# Reading a minibinder's interface with RusA, one substitution at a time

The surface this binder covers is mostly helical, with loops at its edges, and it mixes charged side chains with small and medium hydrophobic ones. It belongs to the crossover junction endodeoxyribonuclease RusA from Alcaligenaceae.

Target sequence: MTVIELPFPPSVNSYWRSPNSGKLAGRTLISEKGRVYRADVLEVAARYRVPMIRGRVAVTIDAFMPDRRRRDLDNMLKALLDGLVHARVIEDDSLIDKLSIERCGMAPKGFVRVFINPIRNQEAS

Starting minibinder, 70 residues: QNFKDKADKELKKVLKKFKLDESYIKLLSEKSKEFIYKLIKKLKGYPVSKSQLDYLFKDYALADEELANQ

The binder meets this surface mainly through its third and fourth helices and the loop between them. Each candidate makes one substitution in the running best, which at first is the starting design. Every structure and binding outcome here is a computational prediction, not a measurement.

## 1. L to Q at position 43

The binder's L43, in helix 3, rests against the target's E43. What would you anticipate for binding with Q in its place?

Result: A large predicted decline.

The model cannot place this binder with confidence, so there are no new contacts to read. Leucine may supply hydrophobic packing that a polar amide cannot.

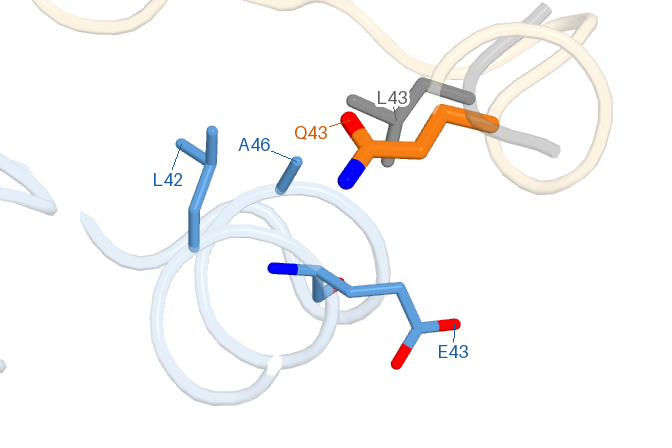
L to Q at binder position 43 near target L42, E43 and A46, with the old side chain gray, the new one orange and target residues blue. Each close-up shows one of several predicted models, with close polar atoms joined by dashes; the text follows the consensus of the predictions, so the two can differ.

## 2. K to E at position 42

The binder's K42, in helix 3, only grazes the target's E43. Where does the E variant stand relative to the running best?

Result: Behind it in predicted binding.

The glutamate lands near target E43, and repulsion between the two negative charges probably contributes to the loss.

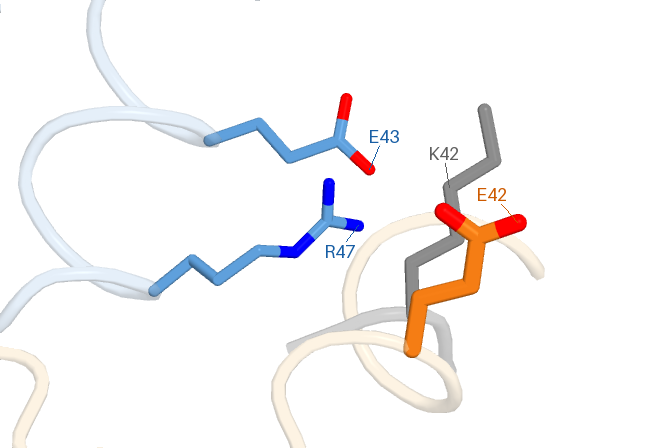
K to E at binder position 42, with target E43 and R47.

## 3. L to I at position 67

The binder's L67, in helix 4, brushes the target's R17 and L24. Is the I variant worth synthesizing for tighter binding?

Result: Probably not; predicted binding looks unchanged.

I67 keeps no consistent contact, while the binder's E66 now touches target L29. This position seems to contribute little, and the starting design stays the running best.

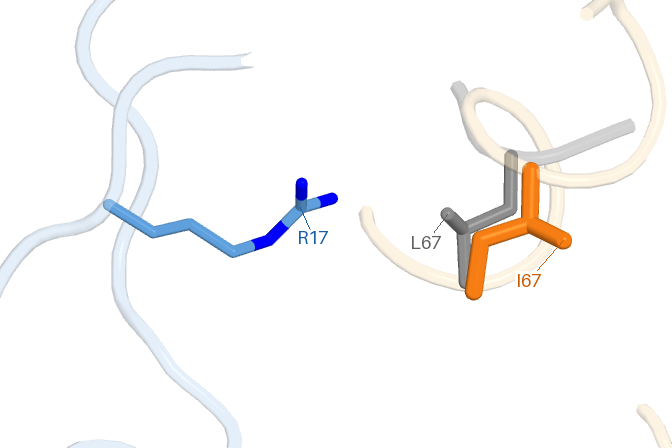
L to I at binder position 67, with target R17.

## 4. L to K at position 39

The binder's L39, in helix 3, sits against the target's A39. Does K bring about stronger binding?

Result: Yes, stronger binding is predicted, and this becomes the running best.

K39 keeps the A39 contact and adds salt bridges to target D40 and E43. Lysine likely suits the spot because its hydrocarbon stem can pack while its charged tip reaches the acids. The gain comes even though binder Y60 loses its hydrogen bond to the target's R35 backbone and binder Q70 leaves target L24.

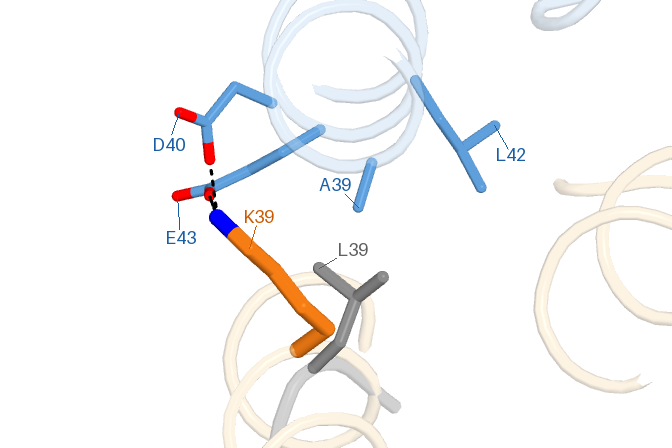
L to K at binder position 39, with target A39, D40, L42 and E43.

## 5. K to S at position 39

The binder's K39 now touches target A39 and pairs with D40 and E43. Would you rate S as positive, negative or null for affinity?

Result: Strongly negative, by the prediction.

No reliable binding arrangement emerges. Serine lacks both lysine's charge and the packing surface that lysine and leucine share, which may explain the drop.

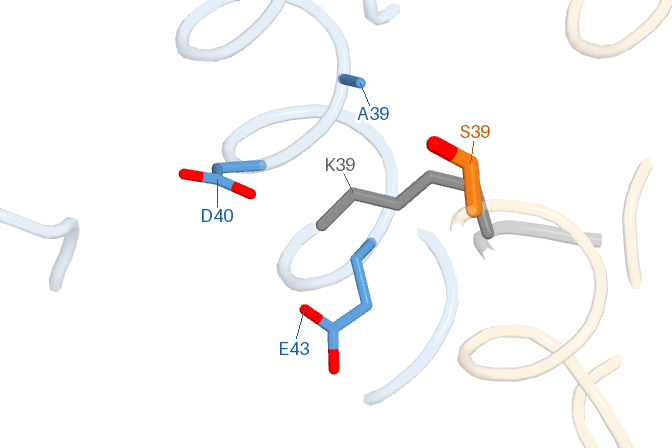
K to S at binder position 39, with target A39, D40 and E43.

## 6. D to E at position 59

The binder's D59, in helix 4, lies against target R35 and R38 and forms a salt bridge with R38. Does binding rise with E?

Result: No, it is predicted to fall sharply.

The model is unsure where this binder sits. The charge is unchanged, so the extra side-chain length is the likely problem.

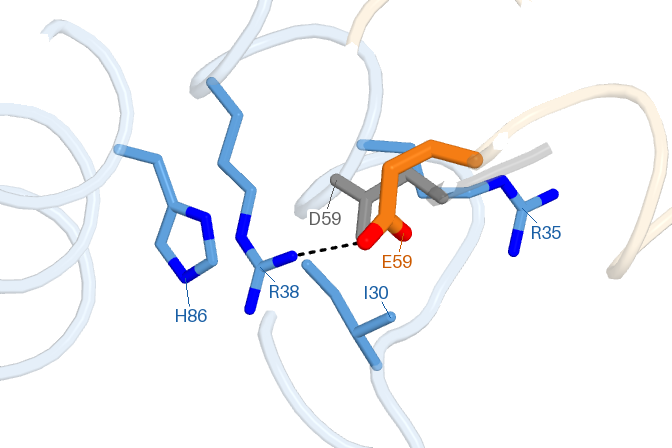
D to E at binder position 59, with target I30, R35, R38 and H86.

## 7. Y to H at position 60

In the running best, Y60 of helix 4 leans on target R35 and hydrogen-bonds to the backbone of V36. What would you expect from H?

Result: A decline in modelled binding.

H60 still touches R35 but loses the hydrogen bond. Its smaller ring probably covers less of the target's helix.

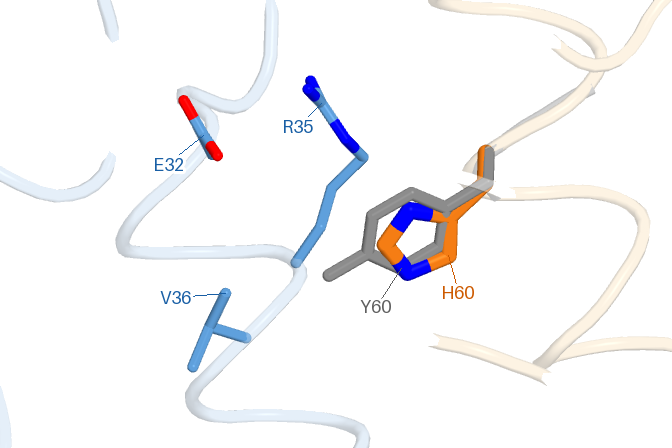
Y to H at binder position 60, with target E32, R35 and V36.

## 8. L to R at position 43

The binder's L43 still rests on the target's E43. Where does the R variant stand against the running best?

Result: Far behind in the prediction.

Arginine could in principle pair with the glutamate, yet no trustworthy complex appears. Together with the glutamine result, this suggests that the position needs leucine's hydrophobicity or shape.

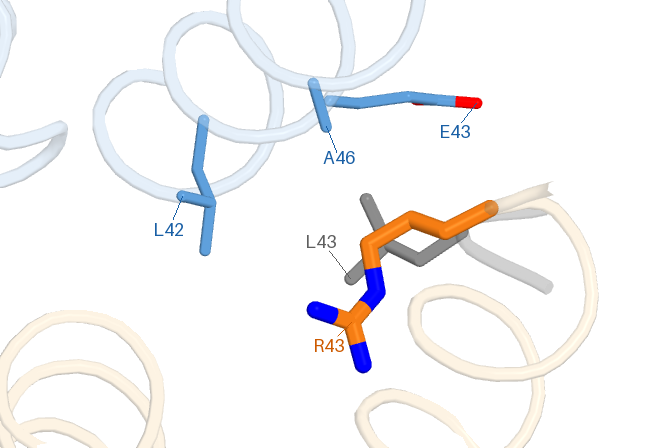
L to R at binder position 43, with target L42, E43 and A46.

## 9. K to Y at position 42

In the running best, the binder's K42 lies against target E43. Is the Y variant worth making?

Result: No, it is predicted to bind much worse.

Its position on the target is uncertain. Tyrosine and glutamate both remove a positive charge beside target E43, but the contacts do not explain why tyrosine costs more.

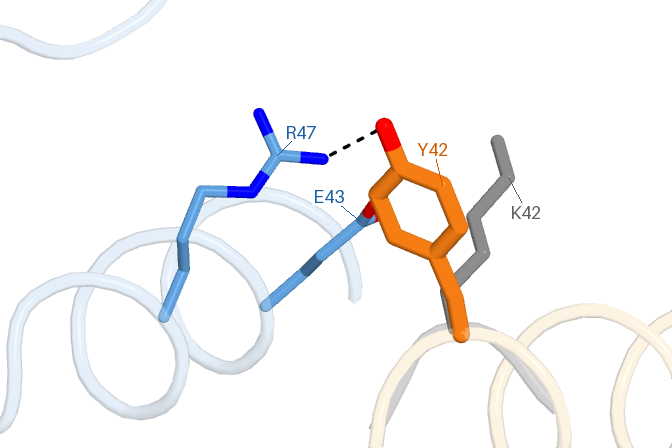
K to Y at binder position 42, with target E43 and R47.

## 10. Y to Q at position 60

The binder's Y60 contacts target R35 and hydrogen-bonds to the V36 backbone. Does Q strengthen binding?

Result: No, predicted binding weakens.

Q60 forms a hydrogen bond to R35, and binder E66 picks up target L29. Neither seems to make up for losing a broad aromatic face.

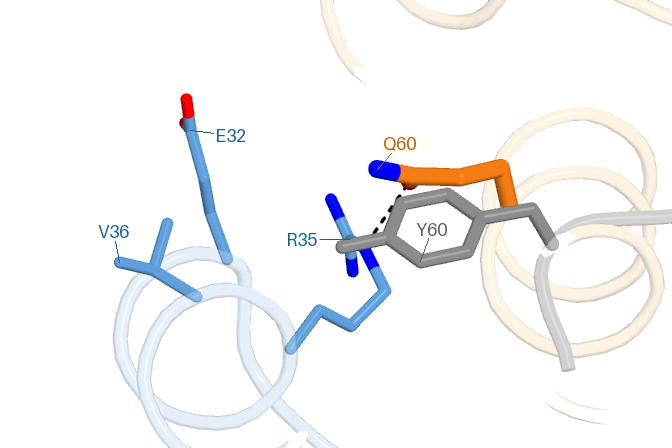
Y to Q at binder position 60, with target E32, R35 and V36.

## 11. Q to M at position 52

The binder's Q52, in helix 4, touches target L42 and R88 and hydrogen-bonds to the backbone of A87. Is M positive, negative or null for affinity?

Result: Negative, according to the model.

M52 keeps the packing, and binder L43 gains contact with target L42, but the hydrogen bond disappears. That bond is probably what makes an amide useful here.

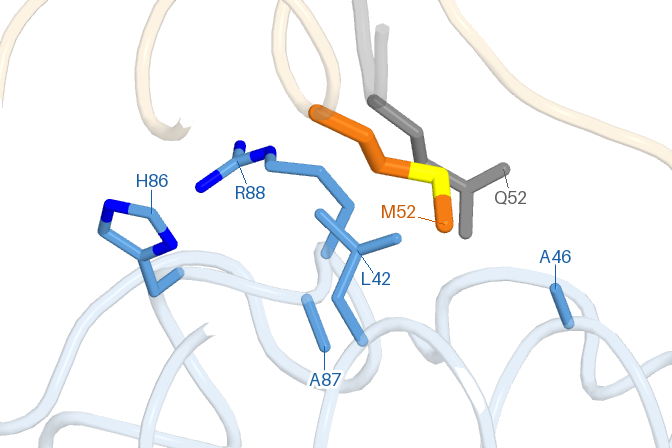
Q to M at binder position 52, with target L42, A46, H86, A87 and R88.

## 12. P to K at position 47

The binder's P47, in the loop between helices 3 and 4, sits against target R49. Does binding rise with K?

Result: No, computed binding falls.

K47 finds no lasting partner. Proline may hold the loop in shape, and a positive side chain is an unlikely match for arginine.

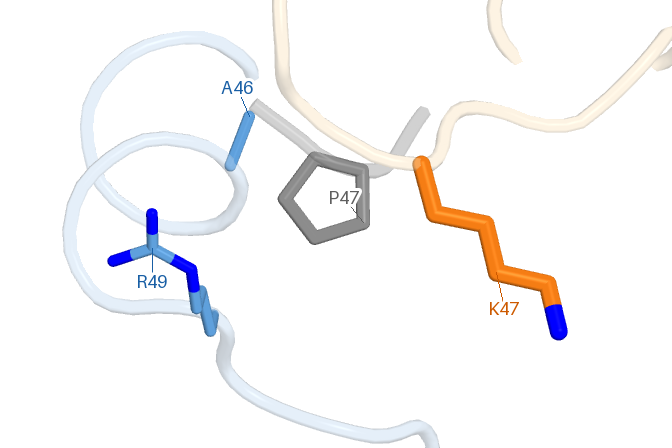
P to K at binder position 47, with target A46 and R49.

## 13. L to Y at position 56

The binder's L56, in helix 4, makes a hydrophobic contact with target L42. What would you anticipate from Y?

Result: A steep predicted decline.

The model no longer settles on a convincing complex. Tyrosine may be too bulky, or its hydroxyl too polar, for this leucine-to-leucine contact.

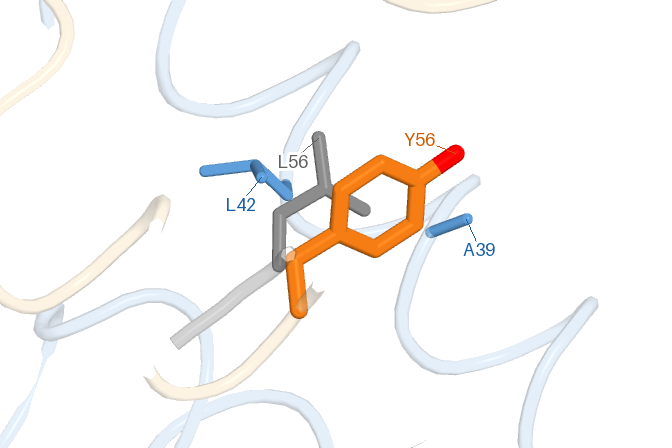
L to Y at binder position 56, with target A39 and L42.

## 14. Y to W at position 60

The binder's Y60 lies on target R35 and hydrogen-bonds to the V36 backbone. Where does the W variant stand relative to the running best?

Result: Ahead in predicted binding, so it becomes the running best.

W60 gives up the hydrogen bond but spreads across target E32, R35 and V36. With the smaller H and Q both behind tyrosine, aromatic surface area appears to matter most here.

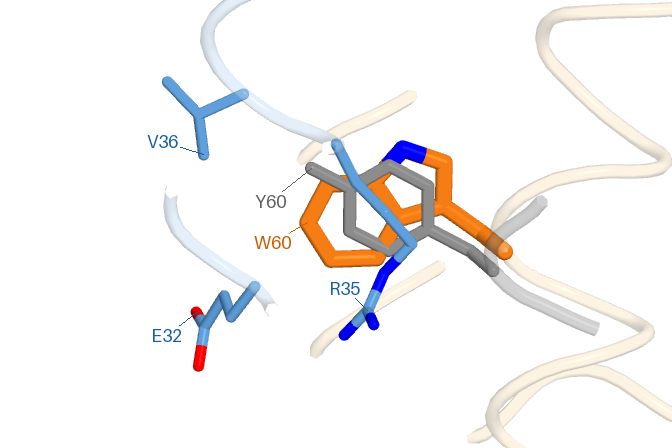
Y to W at binder position 60, with target E32, R35 and V36.

## 15. Y to N at position 55

The binder's Y55, in helix 4, rests against target H86 and R88. Is the N variant worth synthesizing?

Result: Yes, likely worth it; predicted binding improves, and the substitution is carried forward.

N55 drops the R88 contact but stays against H86 and gains hydrogen bonds to it, including one to its backbone. Binder K39 loses its packing on target E43 but keeps the salt bridge. A small polar group apparently suits H86 better than a large ring does.

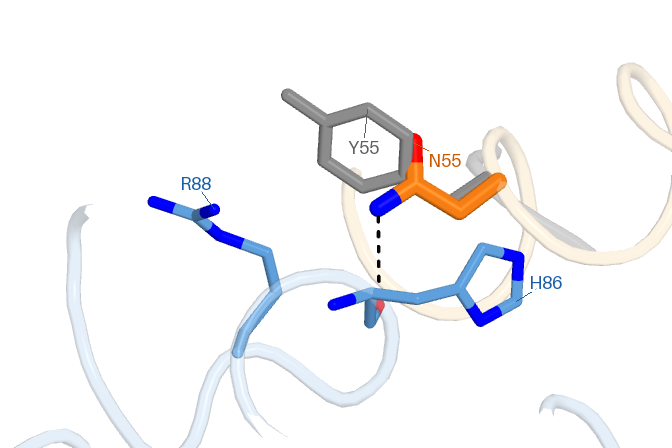
Y to N at binder position 55, with target H86 and R88.

## 16. D to E at position 59

With W60 and N55 in place, the binder's D59 touches target R35 and R38, forms a salt bridge with R38 and hydrogen-bonds to H86. Does E bring stronger binding in this setting?

Result: No, modelled binding weakens.

E59 keeps all these interactions and also reaches target I30, so the contacts do not explain the loss. The penalty is smaller than in candidate 6, but both settings favor the shorter acid.

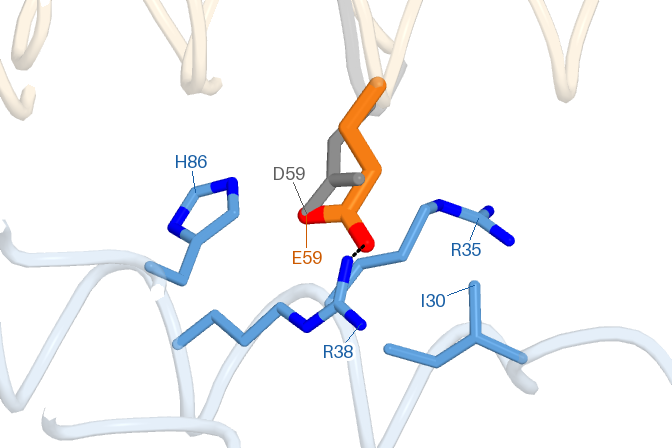
D to E at binder position 59, with target I30, R35, R38 and H86.

## 17. Q to N at position 52

The binder's Q52 still touches target L42 and R88 and hydrogen-bonds to the A87 backbone. Is N positive, negative or null for affinity?

Result: Null, as far as the prediction can tell, so Q stays.

N52 loses R88 but keeps L42 and the hydrogen bond, while binder D59 gains packing on target H86. Set beside methionine, this suggests that the A87 bond matters more than the R88 contact.

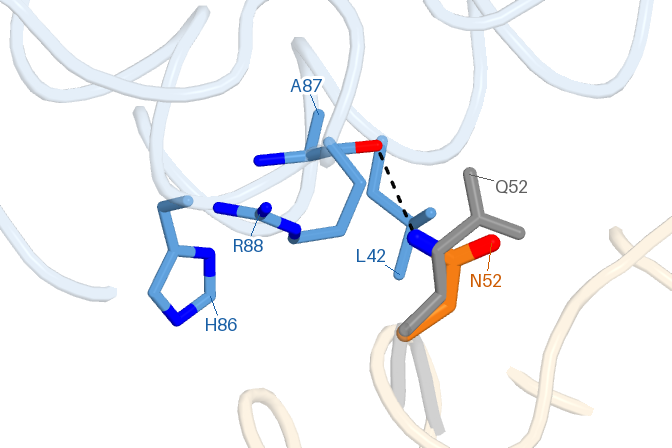
Q to N at binder position 52, with target L42, H86, A87 and R88.

## What this target wants from a binder

The best design is candidate 15, which carries L to K at position 39, Y to W at position 60 and Y to N at position 55. Its interface is modelled with confidence, and its predicted binding is far better than the starting design's.

Final sequence: QNFKDKADKELKKVLKKFKLDESYIKLLSEKSKEFIYKKIKKLKGYPVSKSQLDNLFKDWALADEELANQ

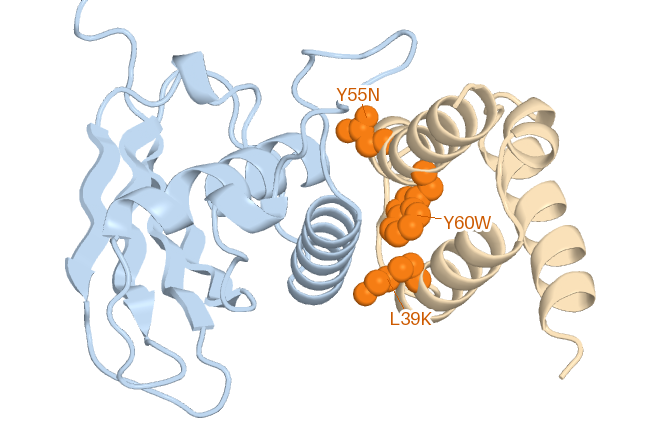
The whole final complex, with the target pale blue, the binder pale orange and the side chains that differ from the start as orange spheres.

On binder helix 3, the predictions favor lysine at position 39, where it can pack on target A39 and reach D40 and E43. They also favor keeping K42 beside target E43, and keeping L43 even though it is not among the final design's main contacts. In the following loop, they prefer proline to lysine at position 47, against target R49.

On helix 4, they favor an amide at 52 for the target's A87 backbone, asparagine at 55 for H86, leucine at 56 for L42, aspartate at 59 for R38 and tryptophan at 60 across E32, R35 and V36. Binder F35, Y46, A63 and E66 also contact the target, but their preferences are untested.

The predictions argue against a tiny side chain at binder position 39, an acid or tyrosine at 42, polar or charged replacements at 43, a side chain unable to make the hydrogen bond at 52, a bulky ring at 56, a longer acid at 59 and smaller polar residues at 60.